# Shaping an antibody against a ribonuclease P protein

Our target is the ribonuclease P protein component from Geobacteraceae: MTSSNFPKAERLLRRPEFLQFNEGASKLHTQYFLVLLKPNEGTGTRVGFTVSKKVGNAVVRNSIKRRLREFYRQNKSLFISADINIVAKKGADVLDFHQISTELAAAFGRLRKKYA

We start from this antibody Fv: VH: EVQLQESGPSLVKPSQTLSLTCSVTGDSIVFHAWSWIRKFPGNKLEYMGYIGFKGVIYYHPSLKSRISITRDTSKNQYYLQLNSVTTEDTATYYCARNSESYWGQGTSVTVSS VL: DIVLTQSPATLSVTPGDSVSLSCRASQSVSEYFHWYQQKSHESPRLLIKYTSIRISGIPSRFSGSGSGTDFTLSINSVETEDFGMYFCQQPSRGSITFGGGTKLEIK

The two are predicted to dock like this:
Amino acid sequence: MTSSNFPKAERLLRRPEFLQFNEGASKLHTQYFLVLLKPNEGTGTRVGFTVSKKVGNAVVRNSIKRRLREFYRQNKSLFISADINIVAKKGADVLDFHQISTELAAAFGRLRKKYA
Amino acid sequence: EVQLQESGPSLVKPSQTLSLTCSVTGDSIVFHAWSWIRKFPGNKLEYMGYIGFKGVIYYHPSLKSRISITRDTSKNQYYLQLNSVTTEDTATYYCARNSESYWGQGTSVTVSS
Amino acid sequence: DIVLTQSPATLSVTPGDSVSLSCRASQSVSEYFHWYQQKSHESPRLLIKYTSIRISGIPSRFSGSGSGTDFTLSINSVETEDFGMYFCQQPSRGSITFGGGTKLEIK
């Protein structure tokens, strides 16, 4: 049984799905993250995570991705029906889960206010 | 919290255009996919289409030549137009945000001379 | 187009019975499979999304399962409020369709 809180249908998985954000994406910057959004052809949210090699080694990058996945699981109501890529910037490796959550929750709050 | 309400005529003549409005309160229509679905006599459902984030559109292929879904984000409303109706378009029409199970009450539309 | 075939068309039961409603897709639909309930004089309500994920507030007697082309909604110990229509849906890109419905009625 796939995870009920982050099923495959809610994930960006393949390279073309990440490459779509290179053109025409809506962007929201925070201190340690870039949130990229594009309309999709479905009726729900698909989310992916990108952590550049500039952030750290593979262990560090995977740790950040694990914390970002947990943020999504706990905060699905903040997300919108779109393809979303959350990109960790240099320095994101120093943040714990609470700091990541606070920064991204504020970002999604600003996003909702901007487009309301 | 989130509420959807359909409005429009209950009777439309064959060959005319059916026009319906969905009024949404409790959330902005910009953020989600907003659908039109109809239920025929005999309890069959048909997914007609949606308008989503940044105005991206889906129409069911069987309706693509006759259907239009539009929105007015300043009024927080989205609309259905179905051209060249026949008696086979008689149905209850629902607006909905399917991902979280918010549906309007439905509006009954009869197509008859 | 992906055609969804629901069976049986009508299912007559006594409260307390356990039942299974079947939905078959004309081609494989991965995890994108939903179940809706519509009671008399009400709008449809989403019960199960992505084959097996129960929506918050839906009683635990409802469960979904399946893969590929064959999907099942199970109701353990039917209650009187469960009577009504049940629809399956697949929302795959380019082909969003509903099944023909199963009517659950009192025997």
């Amino acid at each position: 049984m796939t995870s009920s809180n982050f099923p495959k249908a809610e994930r960006l998985l393949r390279r073309p799905e990440f490459l779509q954000f290179n053109e025409g994406a809506s962007k929201l910057h925070t201190q340690y993250f870039l949130v990229l959004l594009k309309p999709n052809e479905g009726t729900g949210t698909r989310v992916g995570f990108t952590v550049s090699k500039k952030v750290g080694n593979a262990v560090v990058r995977n740790s950040i991705k694990r914390r970002l996945r947990e943020f999504y699981r706990q905060n699905k109501s903040l997300f919108i029906s779109a393809d979303i890529n959350i990109v960790a910037k240099k320095g994101a490796d120093v943040l714990d889960f609470h700091q990541i959550s606070t920064e991204l929750a504020a970002a999604f709050g600003r996003l909702r206010k901007k487009y309301a | 919290e989130v509420q959807l309400q359909e409005s429009g005529p209950s009777l439309v003549k064959p060959s005319q255009t059916l026009s319906l409005t969905c009024s949404v309160t409790g959330d902005s229509i910009v953020f989600h996919a907003w659908s039109w679905i109809r239920k025929f006599p005999g309890n069959k459902l048909e997914y007609m289409g949606y308008i989503g984030f940044k105005g991206v559109i889906y129409y069911h292929p069987s309706l693509k030549s006759r259907i239009s879904i539009t929105r007015d984000t300043s009024k927080n409303q989205y609309y259905l137009q179905l051209n060249s109706v026949t008696t086979e378009d008689t149905a209850t029409y629902y607006c909905a945000r399917n991902s979280e199970s918010y549906w309007g009450q439905g509006t009954s539309v009869t197509v008859s001379s | 187009d992906i055609v969804l075939t629901q069976s049986p068309a009508t299912l007559s039961v006594t409260p307390g019975d356990s039942v299974s409603l079947s939905c078959r897709a004309s081609q494989s639909v991965s995890e994108y499979f939903h179940w809706y309930q519509q009671k008399s004089h009400e709008s449809p309500r989403l019960l199960i999304k992505y084959t097996s994920i129960r929506i918050s507030g839906i009683p635990s007697r409802f469960s979904g399962s399946g893969s590929g082309t064959d999907f099942t909604l199970s109701i353990n110990s039917v209650e009187t409020e469960d009577f009504g229509m049940y629809f399956c849906q697949q929302p795959s890109r380019g082909s969003i369709t509903f099944g023909g419905g199963t009517k659950l009625e009192i025997k």

Let's look at the site, numbering each chain sequentially. Heavy F31 and F53 lie against a largely hydrophobic target patch made of P39, I80, A82 and Y115. Heavy Y50 hydrogen-bonds to the target's loop at E41 and G42, while the light chain covers its N-terminal stretch from S4 to E10.

All structures and binding effects here are computed, and none has been tested experimentally. Each mutant is built on, and compared with, the best design so far.

## 1. Heavy S28W + heavy V56Q + light Y32F

We begin with heavy S28W + heavy V56Q + light Y32F, and predicted binding worsens sharply. Beforehand, heavy V56 rests on target P39, light Y32 rests on target A9, and heavy S28 has no lasting partner. The mutant cannot be placed reliably, so we can't single out a cause.

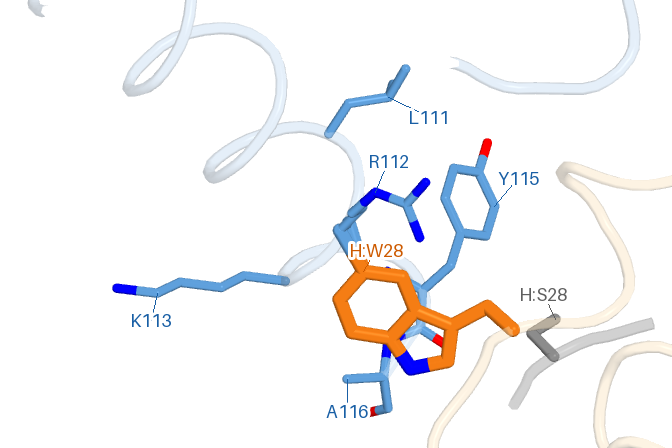
Heavy S28W near target Y115 and A116, with the old side chain gray, the new one orange and target residues blue. Here and below, any dashes link polar atoms that lie close in one sampled model; the text follows the consensus of the predictions, so the two can differ.

## 2. Heavy A33T + light Y32N + light I53Y

Next comes heavy A33T + light Y32N + light I53Y, and the result is a tighter predicted binder. Light Y53 hydrogen-bonds to target N5, and unchanged light Y50 gains a bond to target E10. Light N32 still meets target A9, while heavy T33 only grazes the surface. The new bonds may help, but the changes share the credit, and we keep all three.

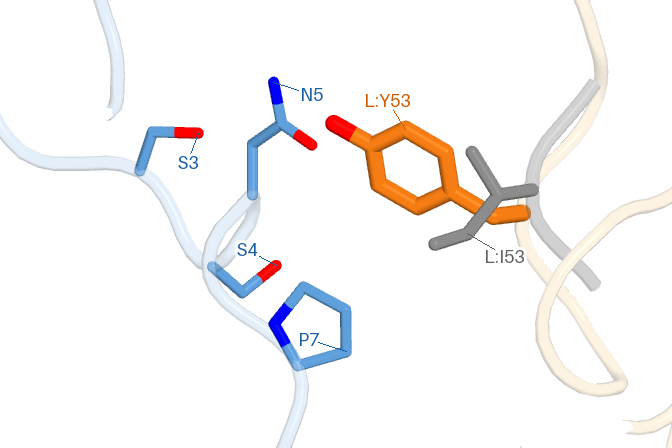
Light I53Y beside target S4, N5 and P7.

## 3. Heavy H32R

Binding after heavy H32R is predicted to improve. The histidine by now only brushes the target, whereas arginine hydrogen-bonds to the backbone of target S77 and F79. A long donor reaching backbone carbonyls apparently outweighs the nearby positive charge of target R112. We carry it forward.

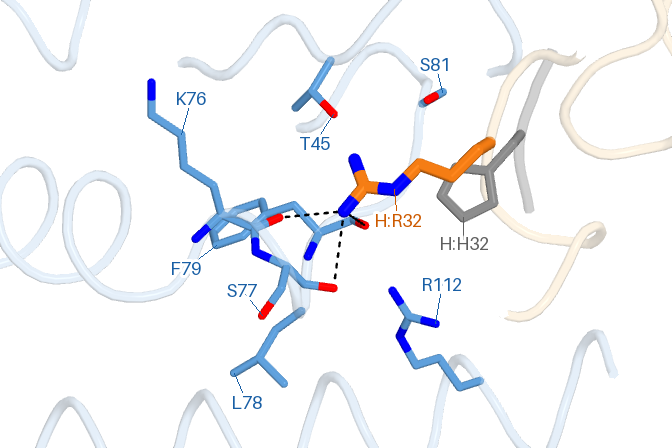
Heavy H32R near target S77, F79 and R112.

## 4. Heavy V30G + light Y50F + light Y53F

With heavy V30G + light Y50F + light Y53F, modelled binding worsens. Light F50 keeps its neighbors but lacks the hydroxyl that bonds to target E10, and light F53 lies against target N5 and P7. Next to the new glycine, heavy F31 loses touch with target Y115. Either loss could matter.

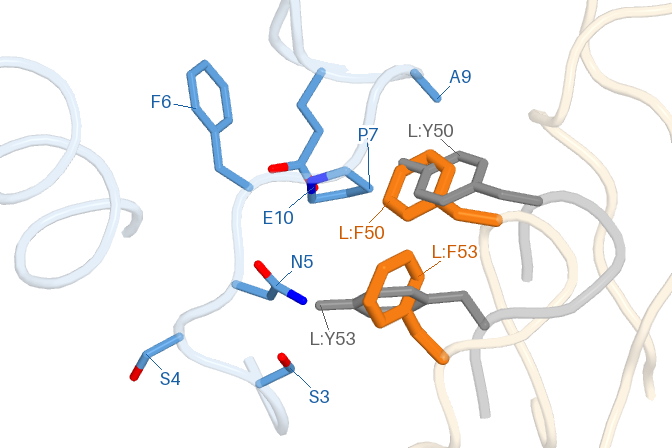
Light Y50F + light Y53F along target N5, P7 and E10.

## 5. Heavy R32P

Now we evaluate heavy R32P, and get a far looser predicted binder. Proline cannot supply arginine's hydrogen bonds to target S77 and F79, and its ring may distort the loop. No dependable bound structure emerges.

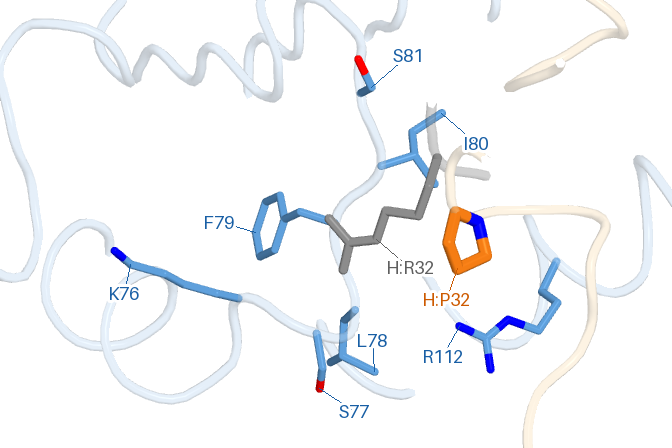
Heavy R32P beside target S77, F79 and S81.

## 6. Heavy V30T + heavy F31L + heavy Y58K

Binding after heavy V30T + heavy F31L + heavy Y58K is computed to improve. Where valine hardly reaches the target, heavy T30 hydrogen-bonds to the backbone of target Y115 and leans on A116. Heavy L31 preserves the contacts with target I80, R112 and Y115, plus the backbone bond to S81. Heavy K58 just skims target E41. Threonine's bond is a plausible contributor, and all three changes stay.

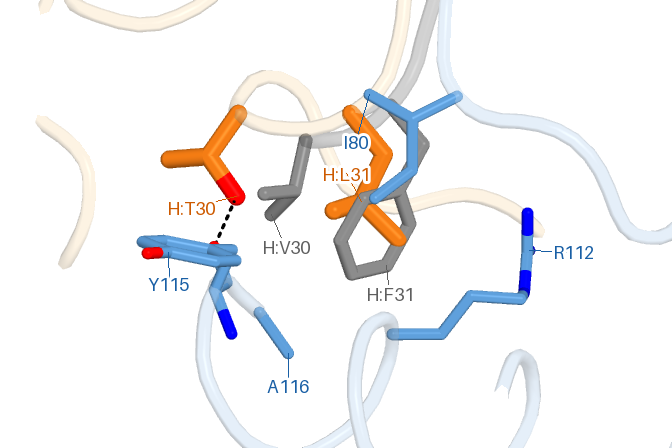
Heavy V30T + heavy F31L near target I80, Y115 and A116.

## 7. Heavy F53L

Here the change is heavy F53L, and predicted binding falls steeply. The phenylalanine spans target L37, K38, P39, I80, A82 and Y115. Leucine yields no convincing complex; though hydrophobic, it probably lacks the size and flat face this patch suits.

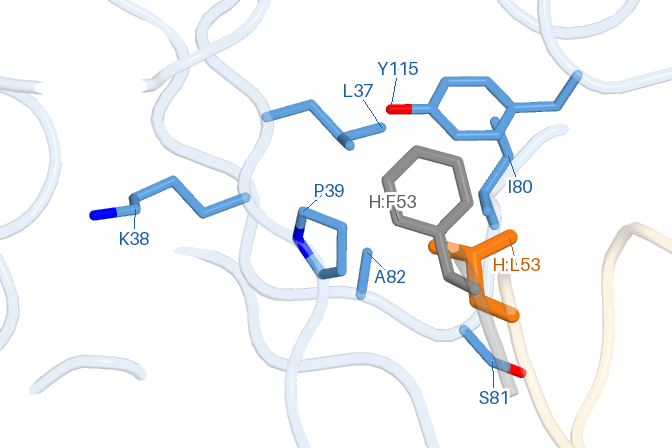
Heavy F53L among target L37, P39, I80 and Y115.

## 8. Heavy S28P + heavy K58P + light Y50P

We turn to heavy S28P + heavy K58P + light Y50P, a much weaker binder in the prediction. Both heavy positions are peripheral, but light Y50 covers target P7 and bonds to E10. Losing that ring could hurt, as could backbone strain from any proline. The mutant's placement is too uncertain to tell.

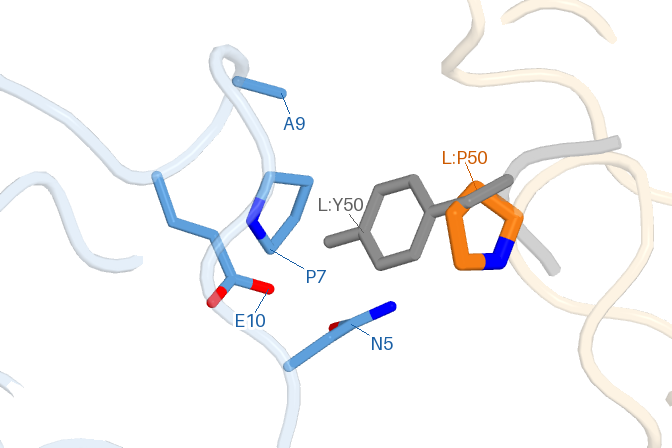
Light Y50P near target P7 and E10, with the mutant laid onto the earlier design's pose.

## 9. Heavy L31Y

Binding after heavy L31Y is expected to weaken. Tyrosine keeps leucine's contacts and adds a hydrogen bond to the backbone of target R112. But heavy T30 loses its bond to target Y115, and heavy F53 leaves target K38. The larger side chain seems to gain its bond at its neighbors' expense.

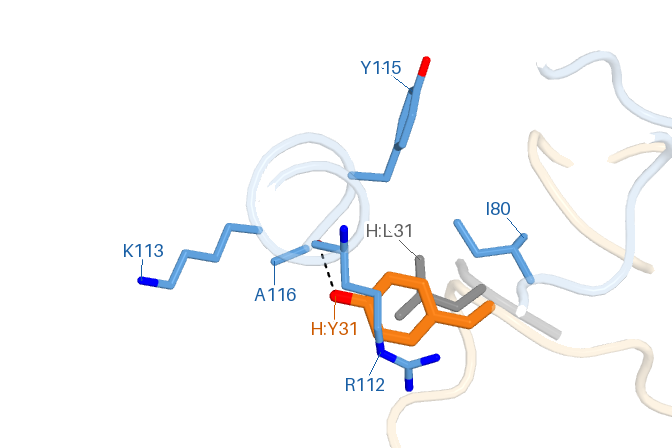
Heavy L31Y beside target I80, R112 and Y115.

## 10. Heavy T30L + heavy L31D + heavy R32K

With heavy T30L + heavy L31D + heavy R32K, computed binding worsens greatly. We have no trustworthy structure, so we reason from chemistry. Heavy L30 lacks the hydroxyl that bonds to target Y115, and heavy D31 would put a charge against hydrophobic target I80. Lysine is the most conservative of the three changes.

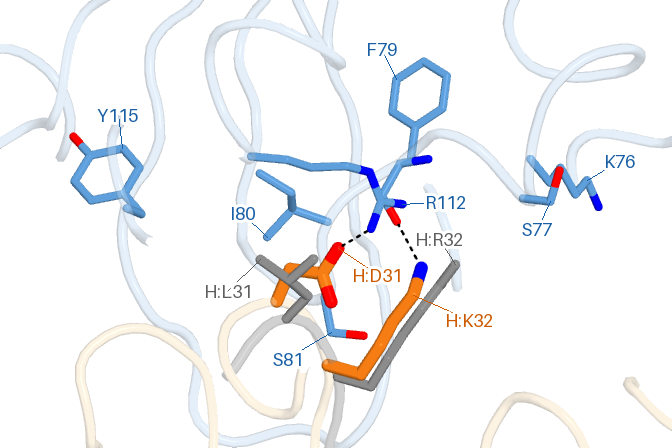
Heavy L31D + heavy R32K near target S77, F79, I80 and Y115.

## 11. Heavy F53R

Next we evaluate heavy F53R, and the predicted binder is far looser. Again, removing this ring leaves no reliable complex. Arginine is large, but its charge is presumably costly to bury among target L37, I80 and A82.

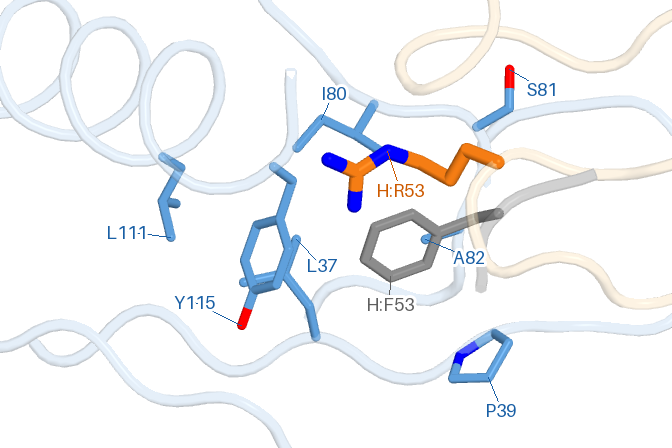
Heavy F53R among target L37, I80 and A82, with the mutant laid onto the earlier design's pose.

## 12. Heavy S28A + light N32L + light Y50W

Binding after heavy S28A + light N32L + light Y50W is predicted to drop sharply. Light W50 touches target A9 and bonds to its backbone, giving up tyrosine's hold on P7 and E10. Light L32 loses target A9, and heavy A28 finds no consistent partner. The altered light-chain grip looks responsible, though no change is isolated.

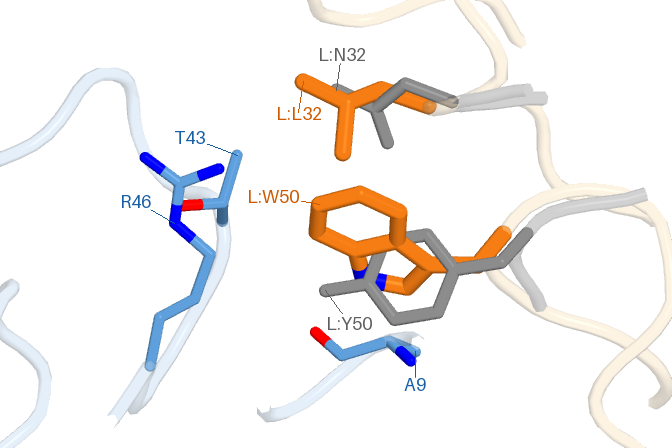
Light N32L + light Y50W near target A9, T43 and R46, with the old binder laid onto the new pose.

## 13. Heavy S28D

The change now is heavy S28D, and modelled binding worsens. Serine only brushes target A116, while aspartate sits against it. Crowding a charge there may be unfavorable, but the contacts don't really explain the loss.

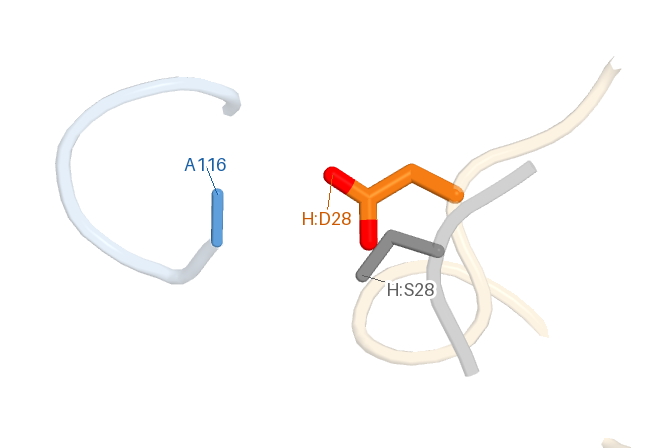
Heavy S28D beside target A116.

## 14. Light Y53L

We try light Y53L, and the predicted binder is about as tight as the best design so far. Tyrosine here touches target T2 and S3, bonding to the T2 backbone, while leucine merely grazes S4. The tyrosine's partners shift between models, suggesting that these contacts count for little. We keep the tyrosine.

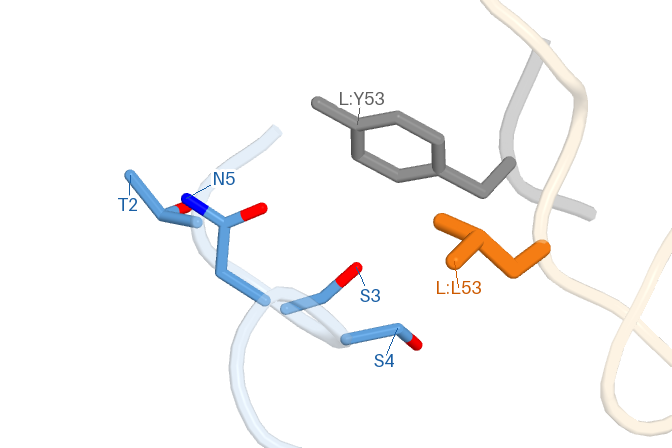
Light Y53L along target T2, S3 and S4.

## 15. Heavy T30I

Binding after heavy T30I is computed to decline. Isoleucine touches target Y115 and A116 but cannot make threonine's bond to the Y115 backbone. Both side chains are beta-branched, so this points toward the hydroxyl as the useful feature.

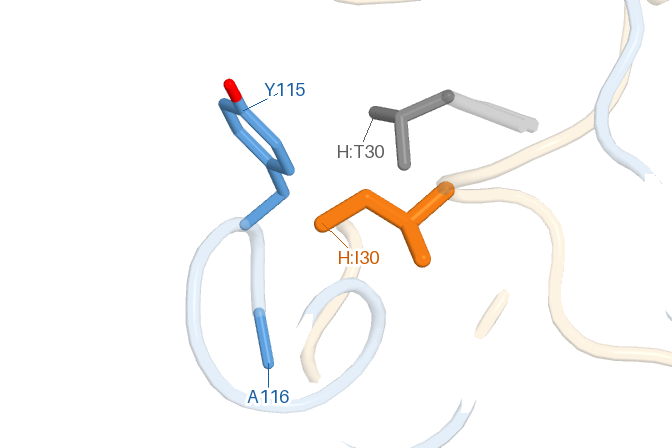
Heavy T30I beside target Y115 and A116.

## 16. Heavy R32Q + heavy T33H + heavy K54A

With heavy R32Q + heavy T33H + heavy K54A, predicted binding worsens. Heavy Q32 bonds to target S81, and heavy H33 trades contact with target T43 for bonds to N40, G42 and S81. Gone are arginine's bonds to target S77 and F79, and lysine's bond to S26 and contact with Y115. The new network apparently doesn't repay those losses.

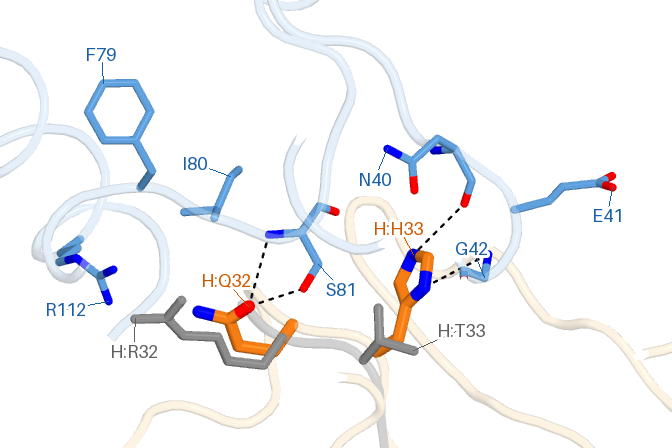
Heavy R32Q + heavy T33H near target N40, G42 and S81.

## 17. Heavy Y50H

Now we evaluate heavy Y50H, and get a tighter predicted binder. Tyrosine at this stage bonds only to the backbone of target E41; histidine bonds to both E41 and G42. Heavy V56 also gains contact with target E41, although heavy F53 loses target K38. The smaller polar ring may fit this loop better, and we keep it.

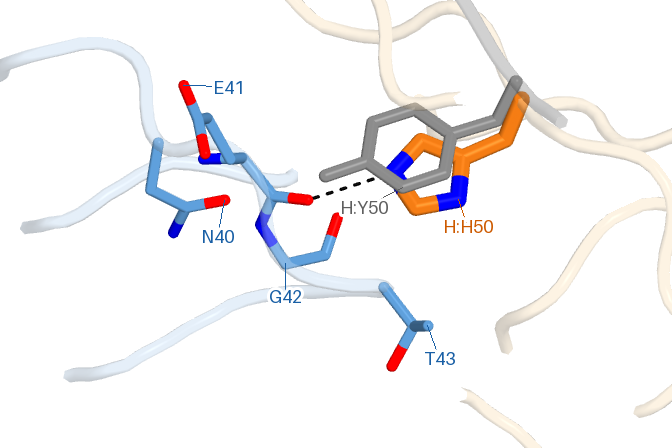
Heavy Y50H beside target E41 and G42.

## 18. Heavy R32K

Binding after heavy R32K is predicted to stay about the same. Lysine makes the same backbone bonds to target S77 and F79, and heavy D27 regains a salt bridge with target R112. Either long, positive donor seems to serve, and we stay with arginine.

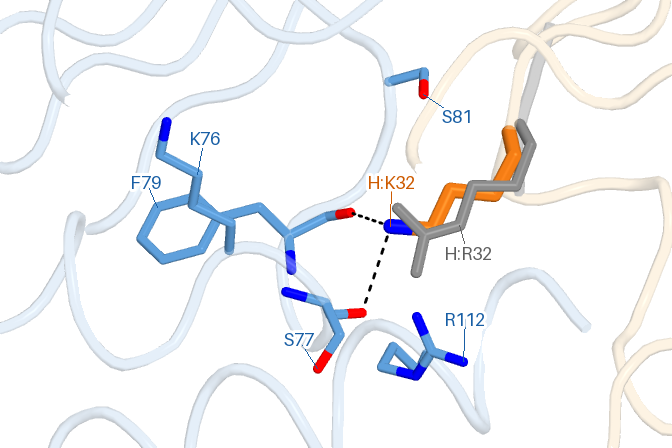
Heavy R32K near target S77, F79 and R112.

## What this target wants

The best design overall is mutant 17, predicted to bind far better than the start, with a confidently modelled interface: VH: EVQLQESGPSLVKPSQTLSLTCSVTGDSITLRTWSWIRKFPGNKLEYMGHIGFKGVIKYHPSLKSRISITRDTSKNQYYLQLNSVTTEDTATYYCARNSESYWGQGTSVTVSS VL: DIVLTQSPATLSVTPGDSVSLSCRASQSVSENFHWYQQKSHESPRLLIKYTSYRISGIPSRFSGSGSGTDFTLSINSVETEDFGMYFCQQPSRGSITFGGGTKLEIK

It carries heavy V30T + F31L + H32R + A33T + Y50H + Y58K and light Y32N + I53Y.

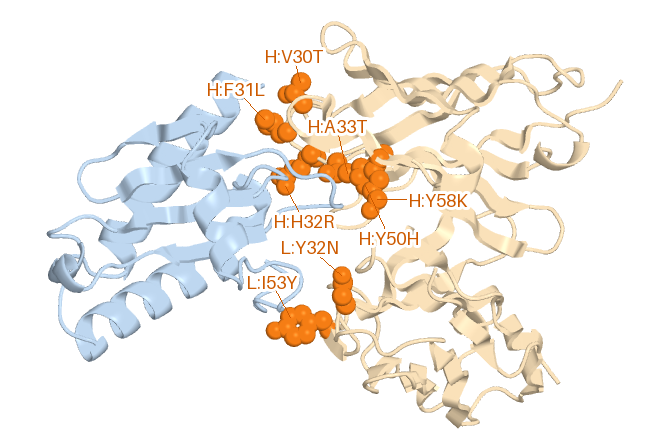
The whole final complex, with the target pale blue, the binder pale orange and side chains that differ from the start as orange spheres.

So what do the predictions favor? At the center, they favor phenylalanine at heavy 53 and a compact hydrophobe such as leucine at heavy 31, both against target I80 and Y115. Around these, they favor hydrogen bonds to the target's backbone: threonine at heavy 30, arginine or lysine at heavy 32, and histidine at heavy 50. Light Y50 and heavy K54, bonded to target E10 and S26 respectively, look worth keeping, though that evidence comes from combined changes. Light 53 accepts tyrosine or leucine.

They disfavor leucine or arginine at heavy 53, proline at heavy 32, tyrosine at heavy 31, aspartate at heavy 28 and losing the hydroxyl at heavy 30. And they caution us against gaining a new hydrogen bond at the cost of those already in place.